# An Antibody Fv Against a Paenibacillaceae (2Fe-2S)-Binding Protein

A glutamate stands out on the (2Fe-2S)-binding protein from Paenibacillaceae, in a short loop between two acidic helical stretches. This surface was the target for a series of antibody Fv mutants. All structures and binding outcomes described here were computed, not measured.

Target sequence: MLDLKGRKMHKQVESIIGQSILDIALKNDLDWGFSCTRGTCARCRCIVETGREFLAEPSDEEWDRLEEEELEQGYRLACQAIVRTDGTIVAINKPYF

Starting Fv: VH: QVQLVQSGAEVKKPGASVKVSCKASGYNILFSRIHWVRQAPGQGLEWMGRINVVVDIIKYAPRLQDRVTMTRDTSTSTVYMELSSLRSEDTAVYYCARADLDGDGSIDVWGQGTTVTVSS VL: DVVMTQSPLSLPVTLGQPASISCKSSQSLSGSRSTIHLNWFQQRPGQSPRRLIYKVSNRASGVPDRFSGSGSGTDFTLKISRVEAEDVGVYYCMQSSRLPDTFGQGTRLEIK

Predicted structure:
């Protein structure tokens, strides 16, 4: 189960292994900010408050765009944050702008 | 169109401080890491550190971290590098350089350089 | 700190001939992450550096296709297929894979 908070919308949705947080948010009509899906921008940036262990490790694109401190605090790029195992994930869209 | 314009040349005495400015134009400075790199006369390039402007997270070169301070003023699209306790060895051209976070993340634009001369 | 060692430090070349510049790191830049942040810059006399190559082998916009980069692990190379008069300057490699970022010493390219 994913608890996702977009810009103004908040939904609890089913987890889909193999998909990104962004994919799942968009499939459920959340108002998640983004401008690309390749990790070449930070519009989809989010904070994962719960369930980081159920996500794939940060991608090279995430390491390129987020500071180590941000990754340690649980920030991810939602387009790169792939669900790997079933579990409760809480994520909030936190673009820089 | 993207430019980094630095403040003018400085002459300082040993023990003083210098603060160099780097003003961005043609893009939003928040979308960048700004690196500072210096070049002593006849020498190569030395990395001093970088600031991620939007989050104000700074990484300093360990050799300089006790003497260097990097700051930002986003309202004027400007970042600053201040080097304290100046020595003659700090005589160099100081460059700022942008890495575009909306691009490939590598340094792509350099400022014109600021000559700092430390002499008694 | 990762030490970047360039060779040669001075490179006289006849116009129209190839040039090759080596950059070696004291530690592998290939880690668990697949991307290697190895860049090449050119500094023409009296000018600021300019970007040539990023992430080992990607040519920056506006850079002629006679420039190419390659390498992995600890060994990286910048090649110029046919040197032109405008290529005179100092060439630096830079790694940004491991903090602190570090530059090679520079290779001075001259026309003989």
């Amino acid at each position: 189960m994913l608890d996702l908070k977009g810009r103004k919308m908040h939904k609890q949705v089913e987890s889909i292994i193999g998909q990104s947080i962004l994919d799942i948010a968009l499939k459920n009509d959340l108002d998640w900010g983004f401008s690309c899906t390749r990790g070449t921008c930070a519009r989809c940036r989010c904070i994962v408050e719960t369930g980081r262990e159920f996500l794939a490790e940060p991608s090279d694109e995430e390491w390129d765009r987020l500071e180590e401190e941000e990754l340690e605090q649980g920030y991810r790029l939602a387009c790169q944050a792939i669900v790997r195992t079933d579990g409760t994930i809480v994520a909030i869209n936190k673009p820089y702008f | 169109q993207v430019q980094l314009v630095q403040s003018g040349a400085e002459v300082k005495k040993p023990g003083a401080s210098v603060k160099v400015s780097c003003k961005a134009s043609g893009y939003n400075i928040l979308f960048s890491r700004i690196h500072w790199v210096r070049q002593a006369p006849g020498q190569g390039l030395e990395w001093m550190g970088r600031i991620n402007v939007v989050v104000d997270i700074i990484k300093y070169a360990p050799r300089l971290q006790d003497r260097v301070t990097m700051t930002r003023d986003t309202s004027t699209s400007t970042v600053y590098m201040e080097l304290s306790s100046l020595r003659s060895e700090d005589t160099a051209v100081y460059y700022c350089a942008r890495a575009d976070l909306d691009g490939d993340g590598s340094i792509d634009v350099w400022g014109q350089g600021t000559t700092v001369t430390v002499s008694s | 700190d990762v030490v970047m060692t360039q060779s040669p430090l001075s490179l006289p070349v006849t116009l129209g001939q190839p040039a090759s510049i080596s950059c070696k790191s004291s530690q592998s830049l290939s880690g668990s992450r697949s991307t290697i942040h190895l860049n090449w810059f050119q500094q023409r006399p009296g000018q600021s550096p300019r970007r040539l190559i990023y992430k080992v082998s990607n040519r920056a916009s506006g850079v002629p296709d006679r420039f190419s980069g390659s390498g992995s692990g600890t060994d990286f190379t910048l090649k110029i297929s046919r040197v032109e008069a405008e290529d005179v300057g100092v060439y630096y490699c830079m790694q940004s894979s491991r903090l602190p970022d570090t530059f090679g010493q520079g290779t001075r390219l001259e026309i003989k």

Binder residues carry the prefix H: for the heavy chain or L: for the light chain, and target residues carry none. Numbering is sequential along each chain and follows no antibody convention.

In the starting model, the loop glutamate, E67, formed salt bridges with H:R33 and H:R50 and a hydrogen bond with H:N52. The light chain faced D60, W63 and D64 on one helix, while CDR-H2 reached E69 and E70 on the other. Nonpolar heavy-chain residues lay against Y96 and F97. Each mutant was built on, and compared with, the best design so far, called the reference.

## 1. H:N52->K and H:V55->T

The mutant carrying H:N52->K and H:V55->T was predicted to bind about as well as the reference. In CDR-H2, lysine gave up the asparagine's hydrogen bond to E67 but still lay against that residue. It added a salt bridge to E70 and hydrogen bonds to Y96 and the R65 backbone. Threonine kept the valine's contact with Y96 and lost that with E70. Gains and losses may have cancelled, and neither swap was kept.

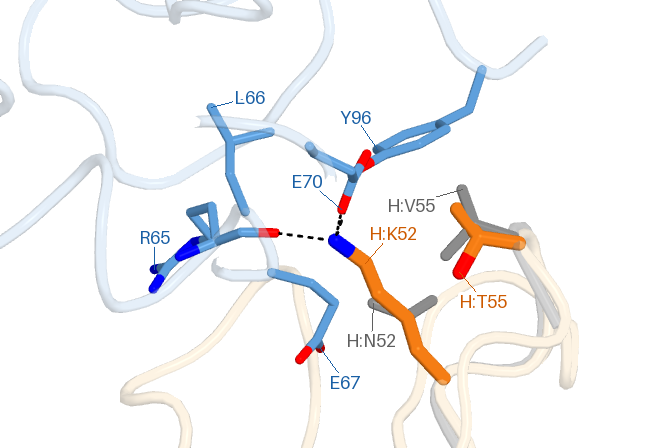
H:N52->K and H:V55->T are shown with old side chains in gray, new ones in orange and target residues R65, L66, E67, E70 and Y96 in blue. Throughout, dashed lines are the polar contacts of just the one model drawn; the description keeps to bonds found in a majority of the models.

## 2. H:N28->M

If tested, H:N28->M would be expected to come out level with the reference. The CDR-H1 asparagine only grazed F97, and methionine found no lasting contact with the target. A longer, more hydrophobic side chain apparently had little to offer at this edge of the site, and the reference stood.

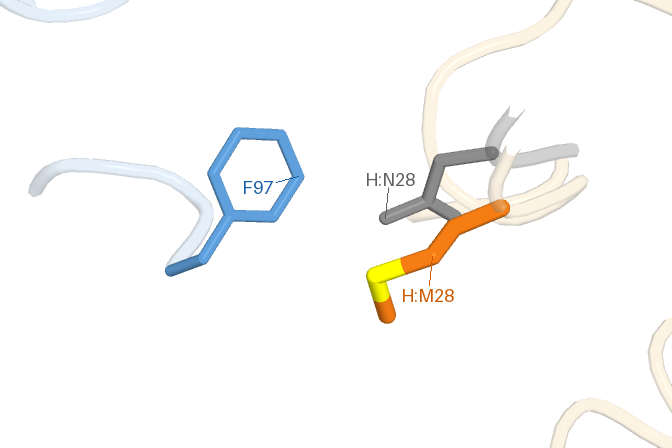
H:N28->M is shown with target residue F97.

## 3. H:R50->Y

H:R50->Y was expected to leave affinity intact. The CDR-H2 arginine had formed a salt bridge with E67, whereas tyrosine hydrogen-bonded to the glutamate and rested against it. A neutral donor with some packing surface thus seemed able to stand in for a positive charge. The swap was not carried forward.

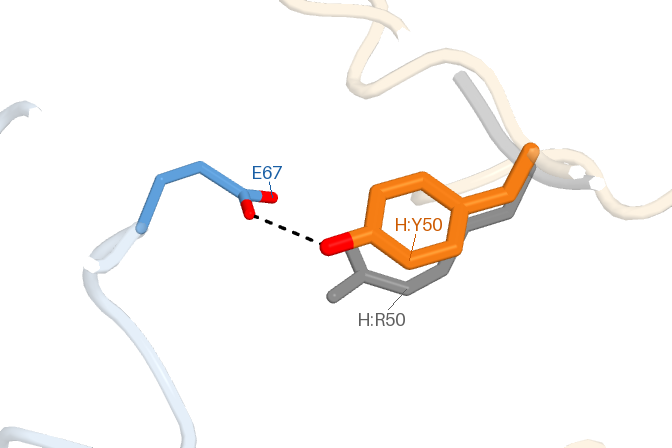
H:R50->Y is shown with target residue E67.

## 4. H:V54->A and L:S34->E

The mutant combining H:V54->A and L:S34->E was predicted to bind more avidly than the reference. In CDR-H2, alanine preserved the valine's contact with Y96 using less bulk. In CDR-L1, glutamate retained the backbone hydrogen bond to D60, but lost the serine's side-chain bond and brought a negative charge close to that aspartate.

These contacts did not explain the gain, since neighboring carboxylates usually repel. Neither swap was examined alone, so neither could be credited. Both entered the new reference.

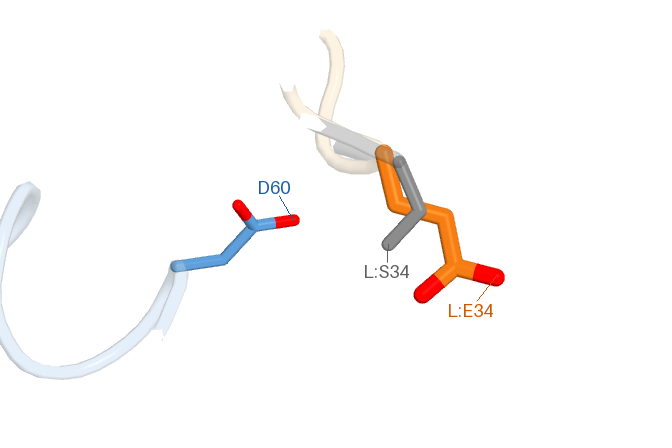
L:S34->E is shown with target residue D60.

## 5. H:G105->V

In a test, H:G105->V would be expected to finish ahead of the reference. The CDR-H3 glycine had scarcely reached R65, while valine packed against both D64 and R65 in the helix. Elsewhere, H:V55 lost its contact with Y96.

Even charged residues offer packing surface through their methylene groups and backbone. A compact nonpolar side chain probably filled space that glycine had left open against this surface. The mutant became the reference.

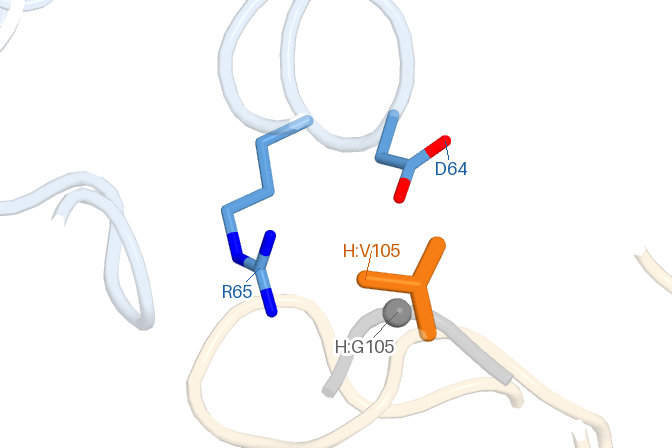
H:G105->V is shown with target residues D64 and R65.

## 6. H:N52->L and H:D102->E

Together, H:N52->L and H:D102->E were expected to leave affinity about where it was. Leucine in CDR-H2 stayed against E67 but could not reproduce the asparagine's hydrogen bond. Glutamate in CDR-H3 preserved the aspartate's salt bridge to R43 and also reached C41.

Nearby, H:V55 exchanged E70 for Y96, H:I57 gained contact with E70, and H:L101 settled against R65. L:K55 no longer lay near the like charge of R65. The added packing may have offset the missing bond, and neither swap was retained.

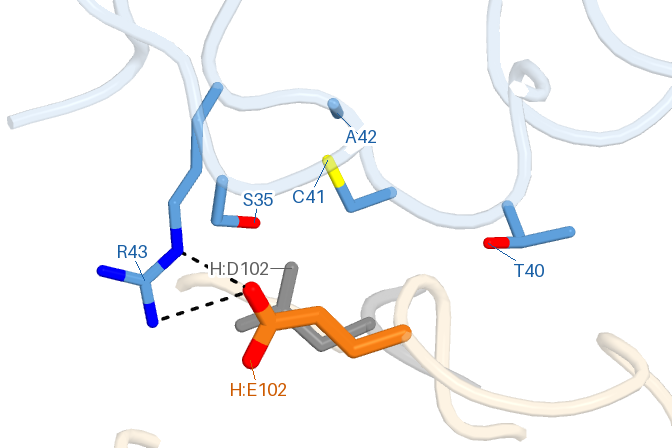
H:D102->E is shown with target residues S35, T40, C41, A42 and R43.

## 7. H:D104->L

The H:D104->L mutant was predicted to bind about as avidly as the reference. Aspartate and leucine alike made only glancing contact with R65. Although this CDR-H3 position adjoined H:V105, it seemed too loosely engaged for charge or hydrophobicity to matter much. Aspartate stayed.

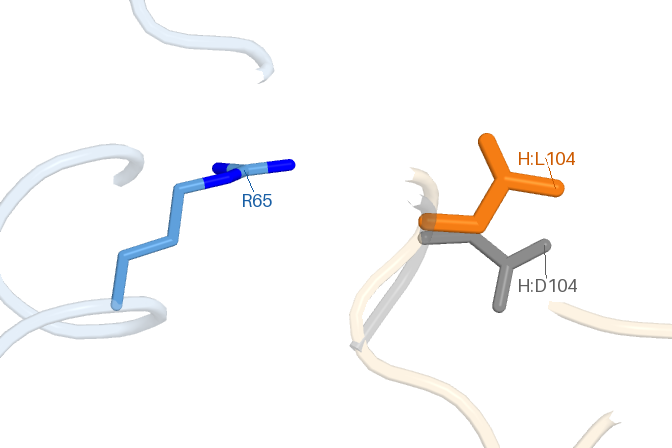
H:D104->L is shown with target residue R65.

## 8. H:N28->M

Tested in the updated background, H:N28->M would be expected to finish level with the reference. By now the asparagine lay against F97, and methionine did the same. H:V55 regained Y96 and L:R33 added packing against D60, without evident benefit. Either side chain apparently served beside the phenyl ring, and the reference was unchanged.

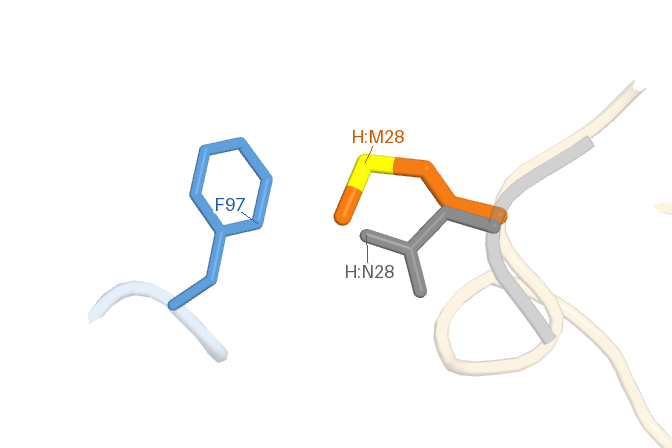
H:N28->M is shown with target residue F97.

## 9. H:L101->K

H:L101->K was expected to preserve affinity. This CDR-H3 residue hydrogen-bonded to R65 through its backbone both before and after the swap, and H:V55 again picked up Y96. A main-chain bond can survive a large change in side-chain chemistry, which probably accounted for the tolerance. Leucine was retained.

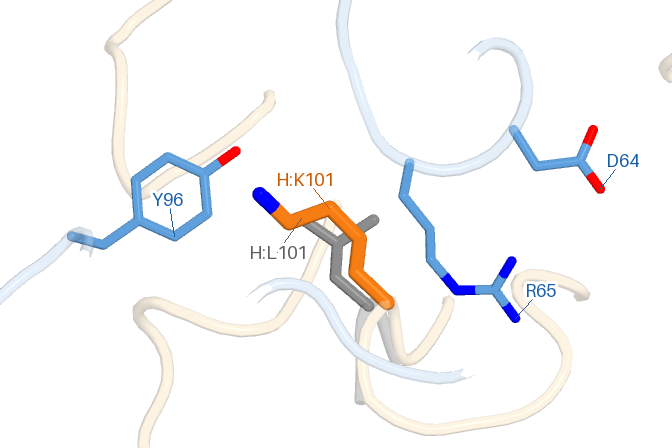
H:L101->K is shown with target residues D64, R65 and Y96.

## 10. L:R33->K

The L:R33->K mutant was predicted to bind much as the reference did. In the reference, this CDR-L1 arginine formed salt bridges with D60 and D64, hydrogen-bonded to the D60 backbone and leaned on W63. Lysine kept only the W63 contact and the D64 bridge. The arginine's links to D60 therefore appeared dispensable, but the swap offered no advantage and was set aside.

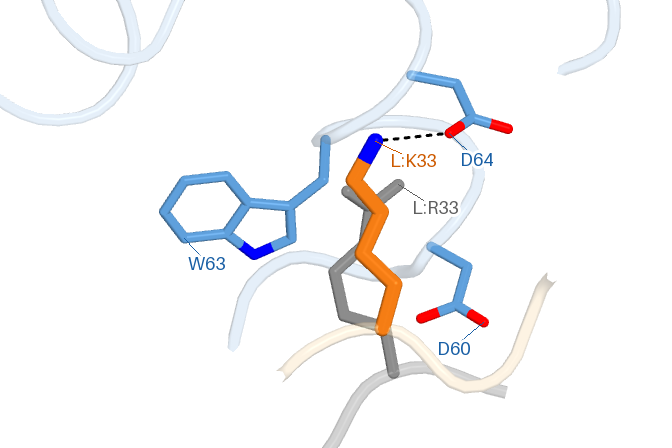
L:R33->K is shown with target residues D60, W63 and D64.

## 11. H:D102->E

If tested alone, H:D102->E would be expected to draw level with the reference. As in mutant 6, the longer side chain maintained the salt bridge to R43 and touched C41. Either acid could evidently reach the loop arginine, and the extra contact seemed to add little. The reference kept its aspartate.

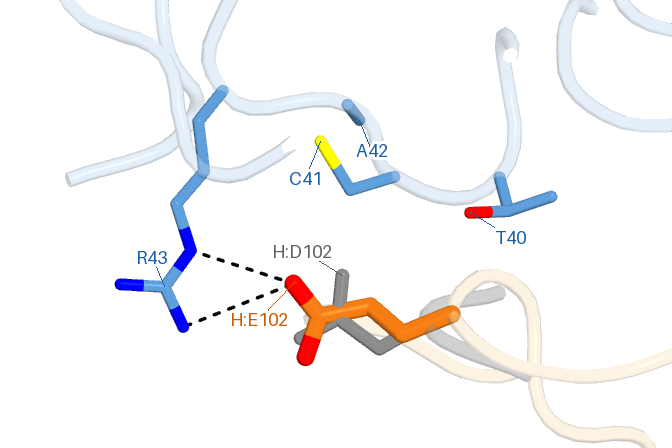
H:D102->E is shown with target residues T40, C41, A42 and R43.

## 12. H:F31->Y and H:V105->Y

The pair H:F31->Y and H:V105->Y was expected to lower affinity. In CDR-H1, tyrosine kept the phenylalanine's contacts with R43, Y96 and F97 and added A42. In CDR-H3, tyrosine still packed against D64 and R65 and gained a hydrogen bond to D64.

On the light chain, however, L:T35 lost its backbone and side-chain hydrogen bonds to D60, although L:R33 gained packing there. The added bulk may have shifted the light chain's seat on the helix. The loss could not be assigned to either swap, and both were dropped.

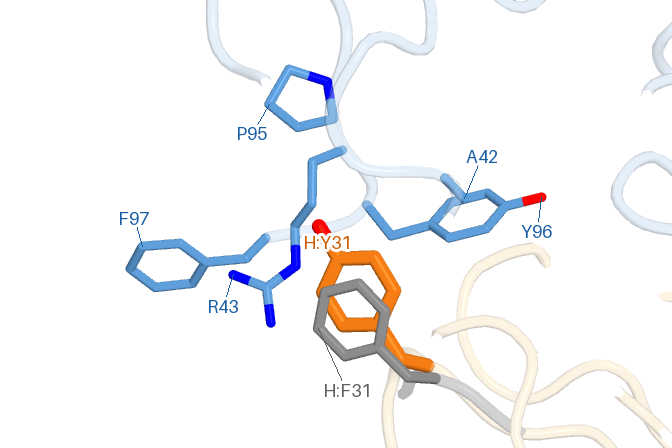
H:F31->Y is shown with target residues A42, R43, P95, Y96 and F97.

## 13. H:R33->K and H:R50->H

The mutant bearing H:R33->K and H:R50->H was predicted to bind less avidly than the reference. Lysine in CDR-H1 maintained the salt bridge to E67 but lost the arginine's hydrogen bond to the D64 backbone. Histidine in CDR-H2, shorter than arginine and usually neutral, lost the bridge to E67 and made no persistent contact in its place.

Tyrosine at H:50 had been tolerated while still bonding to E67, so losing the contact may have mattered more than losing the charge. The missing bond at H:33 could equally have been responsible. Both arginines stayed.

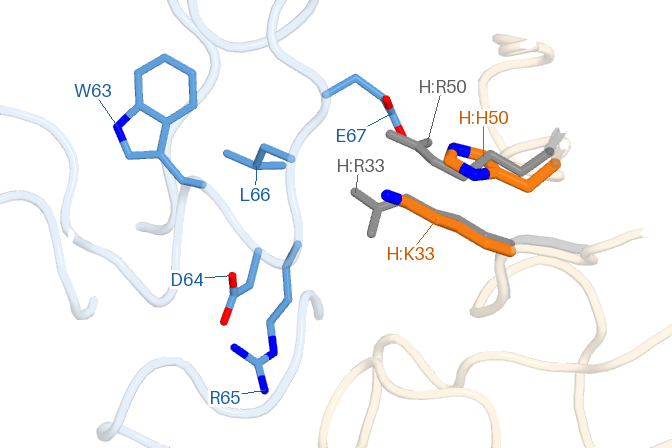
H:R33->K and H:R50->H are shown with target residues W63, D64, R65, L66 and E67.

## 14. H:I57->R

If tested, H:I57->R would be expected to fall behind the reference. Arginine preserved the CDR-H2 isoleucine's packing against E67 and E69 and added a salt bridge to E69, so the contacts alone did not explain the decline. H:K59 already paired with E69, and another flexible cation may not have repaid the cost of shedding water and becoming ordered. The swap was discarded.

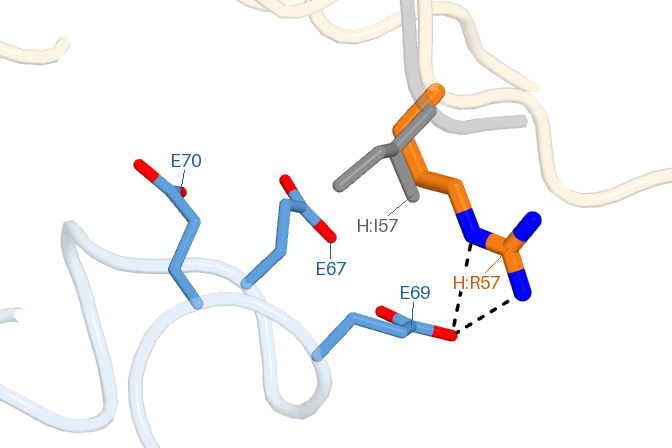
H:I57->R is shown with target residues E67, E69 and E70.

## 15. H:F31->M

H:F31->M was expected to raise affinity. Methionine kept this CDR-H1 position against Y96 and F97 while trading contact with R43 for A42. H:V55 recovered Y96, and H:L101 exchanged its backbone hydrogen bond to R65 for packing.

A flexible thioether chain may have fitted between these target loops better than a rigid ring. Reaching A42 was no guarantee of a gain, since tyrosine had also done so in mutant 12. The swap was carried forward.

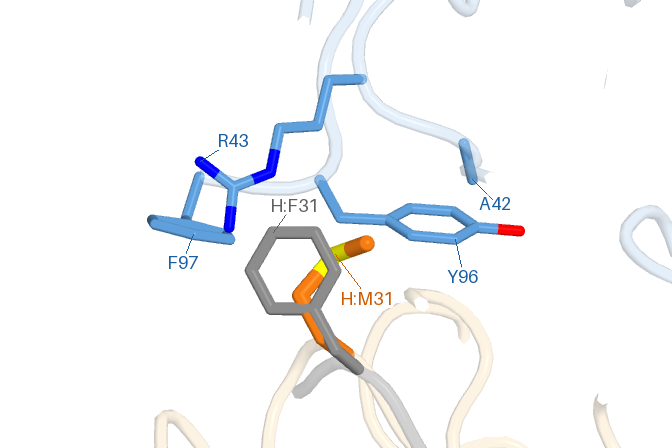
H:F31->M is shown with target residues A42, R43, Y96 and F97.

## The resulting Fv

Mutant 15 was the best design overall and was predicted to bind far better than the starting Fv. It combined H:F31->M, H:V54->A, H:G105->V and L:S34->E, and its interface was modelled with confidence.

Final Fv: VH: QVQLVQSGAEVKKPGASVKVSCKASGYNILMSRIHWVRQAPGQGLEWMGRINVAVDIIKYAPRLQDRVTMTRDTSTSTVYMELSSLRSEDTAVYYCARADLDGDVSIDVWGQGTTVTVSS VL: DVVMTQSPLSLPVTLGQPASISCKSSQSLSGSRETIHLNWFQQRPGQSPRRLIYKVSNRASGVPDRFSGSGSGTDFTLKISRVEAEDVGVYYCMQSSRLPDTFGQGTRLEIK

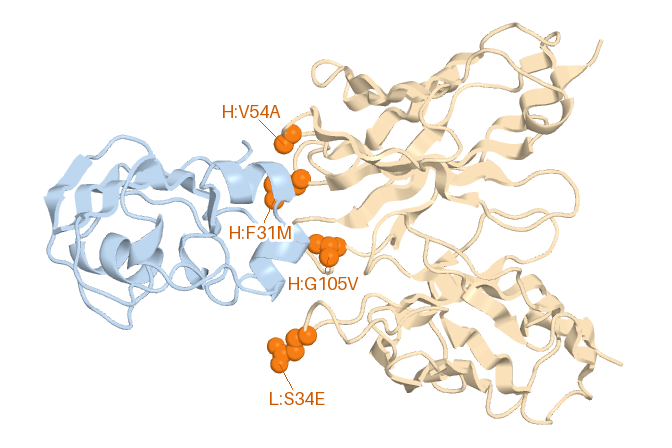
The whole final complex is shown with the target in pale blue, the binder in pale orange and the side chains that differ from the start as orange spheres.

## What the target asks of a binder

The predictions favored polar partners for the acidic stretch. H:R33, H:R50 and H:N52 surrounded E67, H:K59 paired with E69, L:H37 bonded to D64, and the backbone of L:E34 and L:T35 held D60. CDR-H3 met the basic residues, with either acid at H:102 for R43 and the H:G103 backbone for R65.

Around this network, the predictions favored nonpolar side chains of modest size. The gains traceable to single swaps came from valine at H:105, against D64 and R65, and methionine at H:31, against A42, Y96 and F97. Alanine at H:54 and glutamate at L:34 were supported only as a pair. H:28, H:101, H:104 and L:33 tolerated the replacements tried, as H:50 tolerated tyrosine.

The changes to avoid, by the same predictions, were arginine at H:57, tyrosines at H:31 and H:105 together, and lysine at H:33 combined with histidine at H:50. An added salt bridge or hydrogen bond did not reliably improve predicted binding. The better-supported course was to preserve the network around E67 and refine the packing beside it.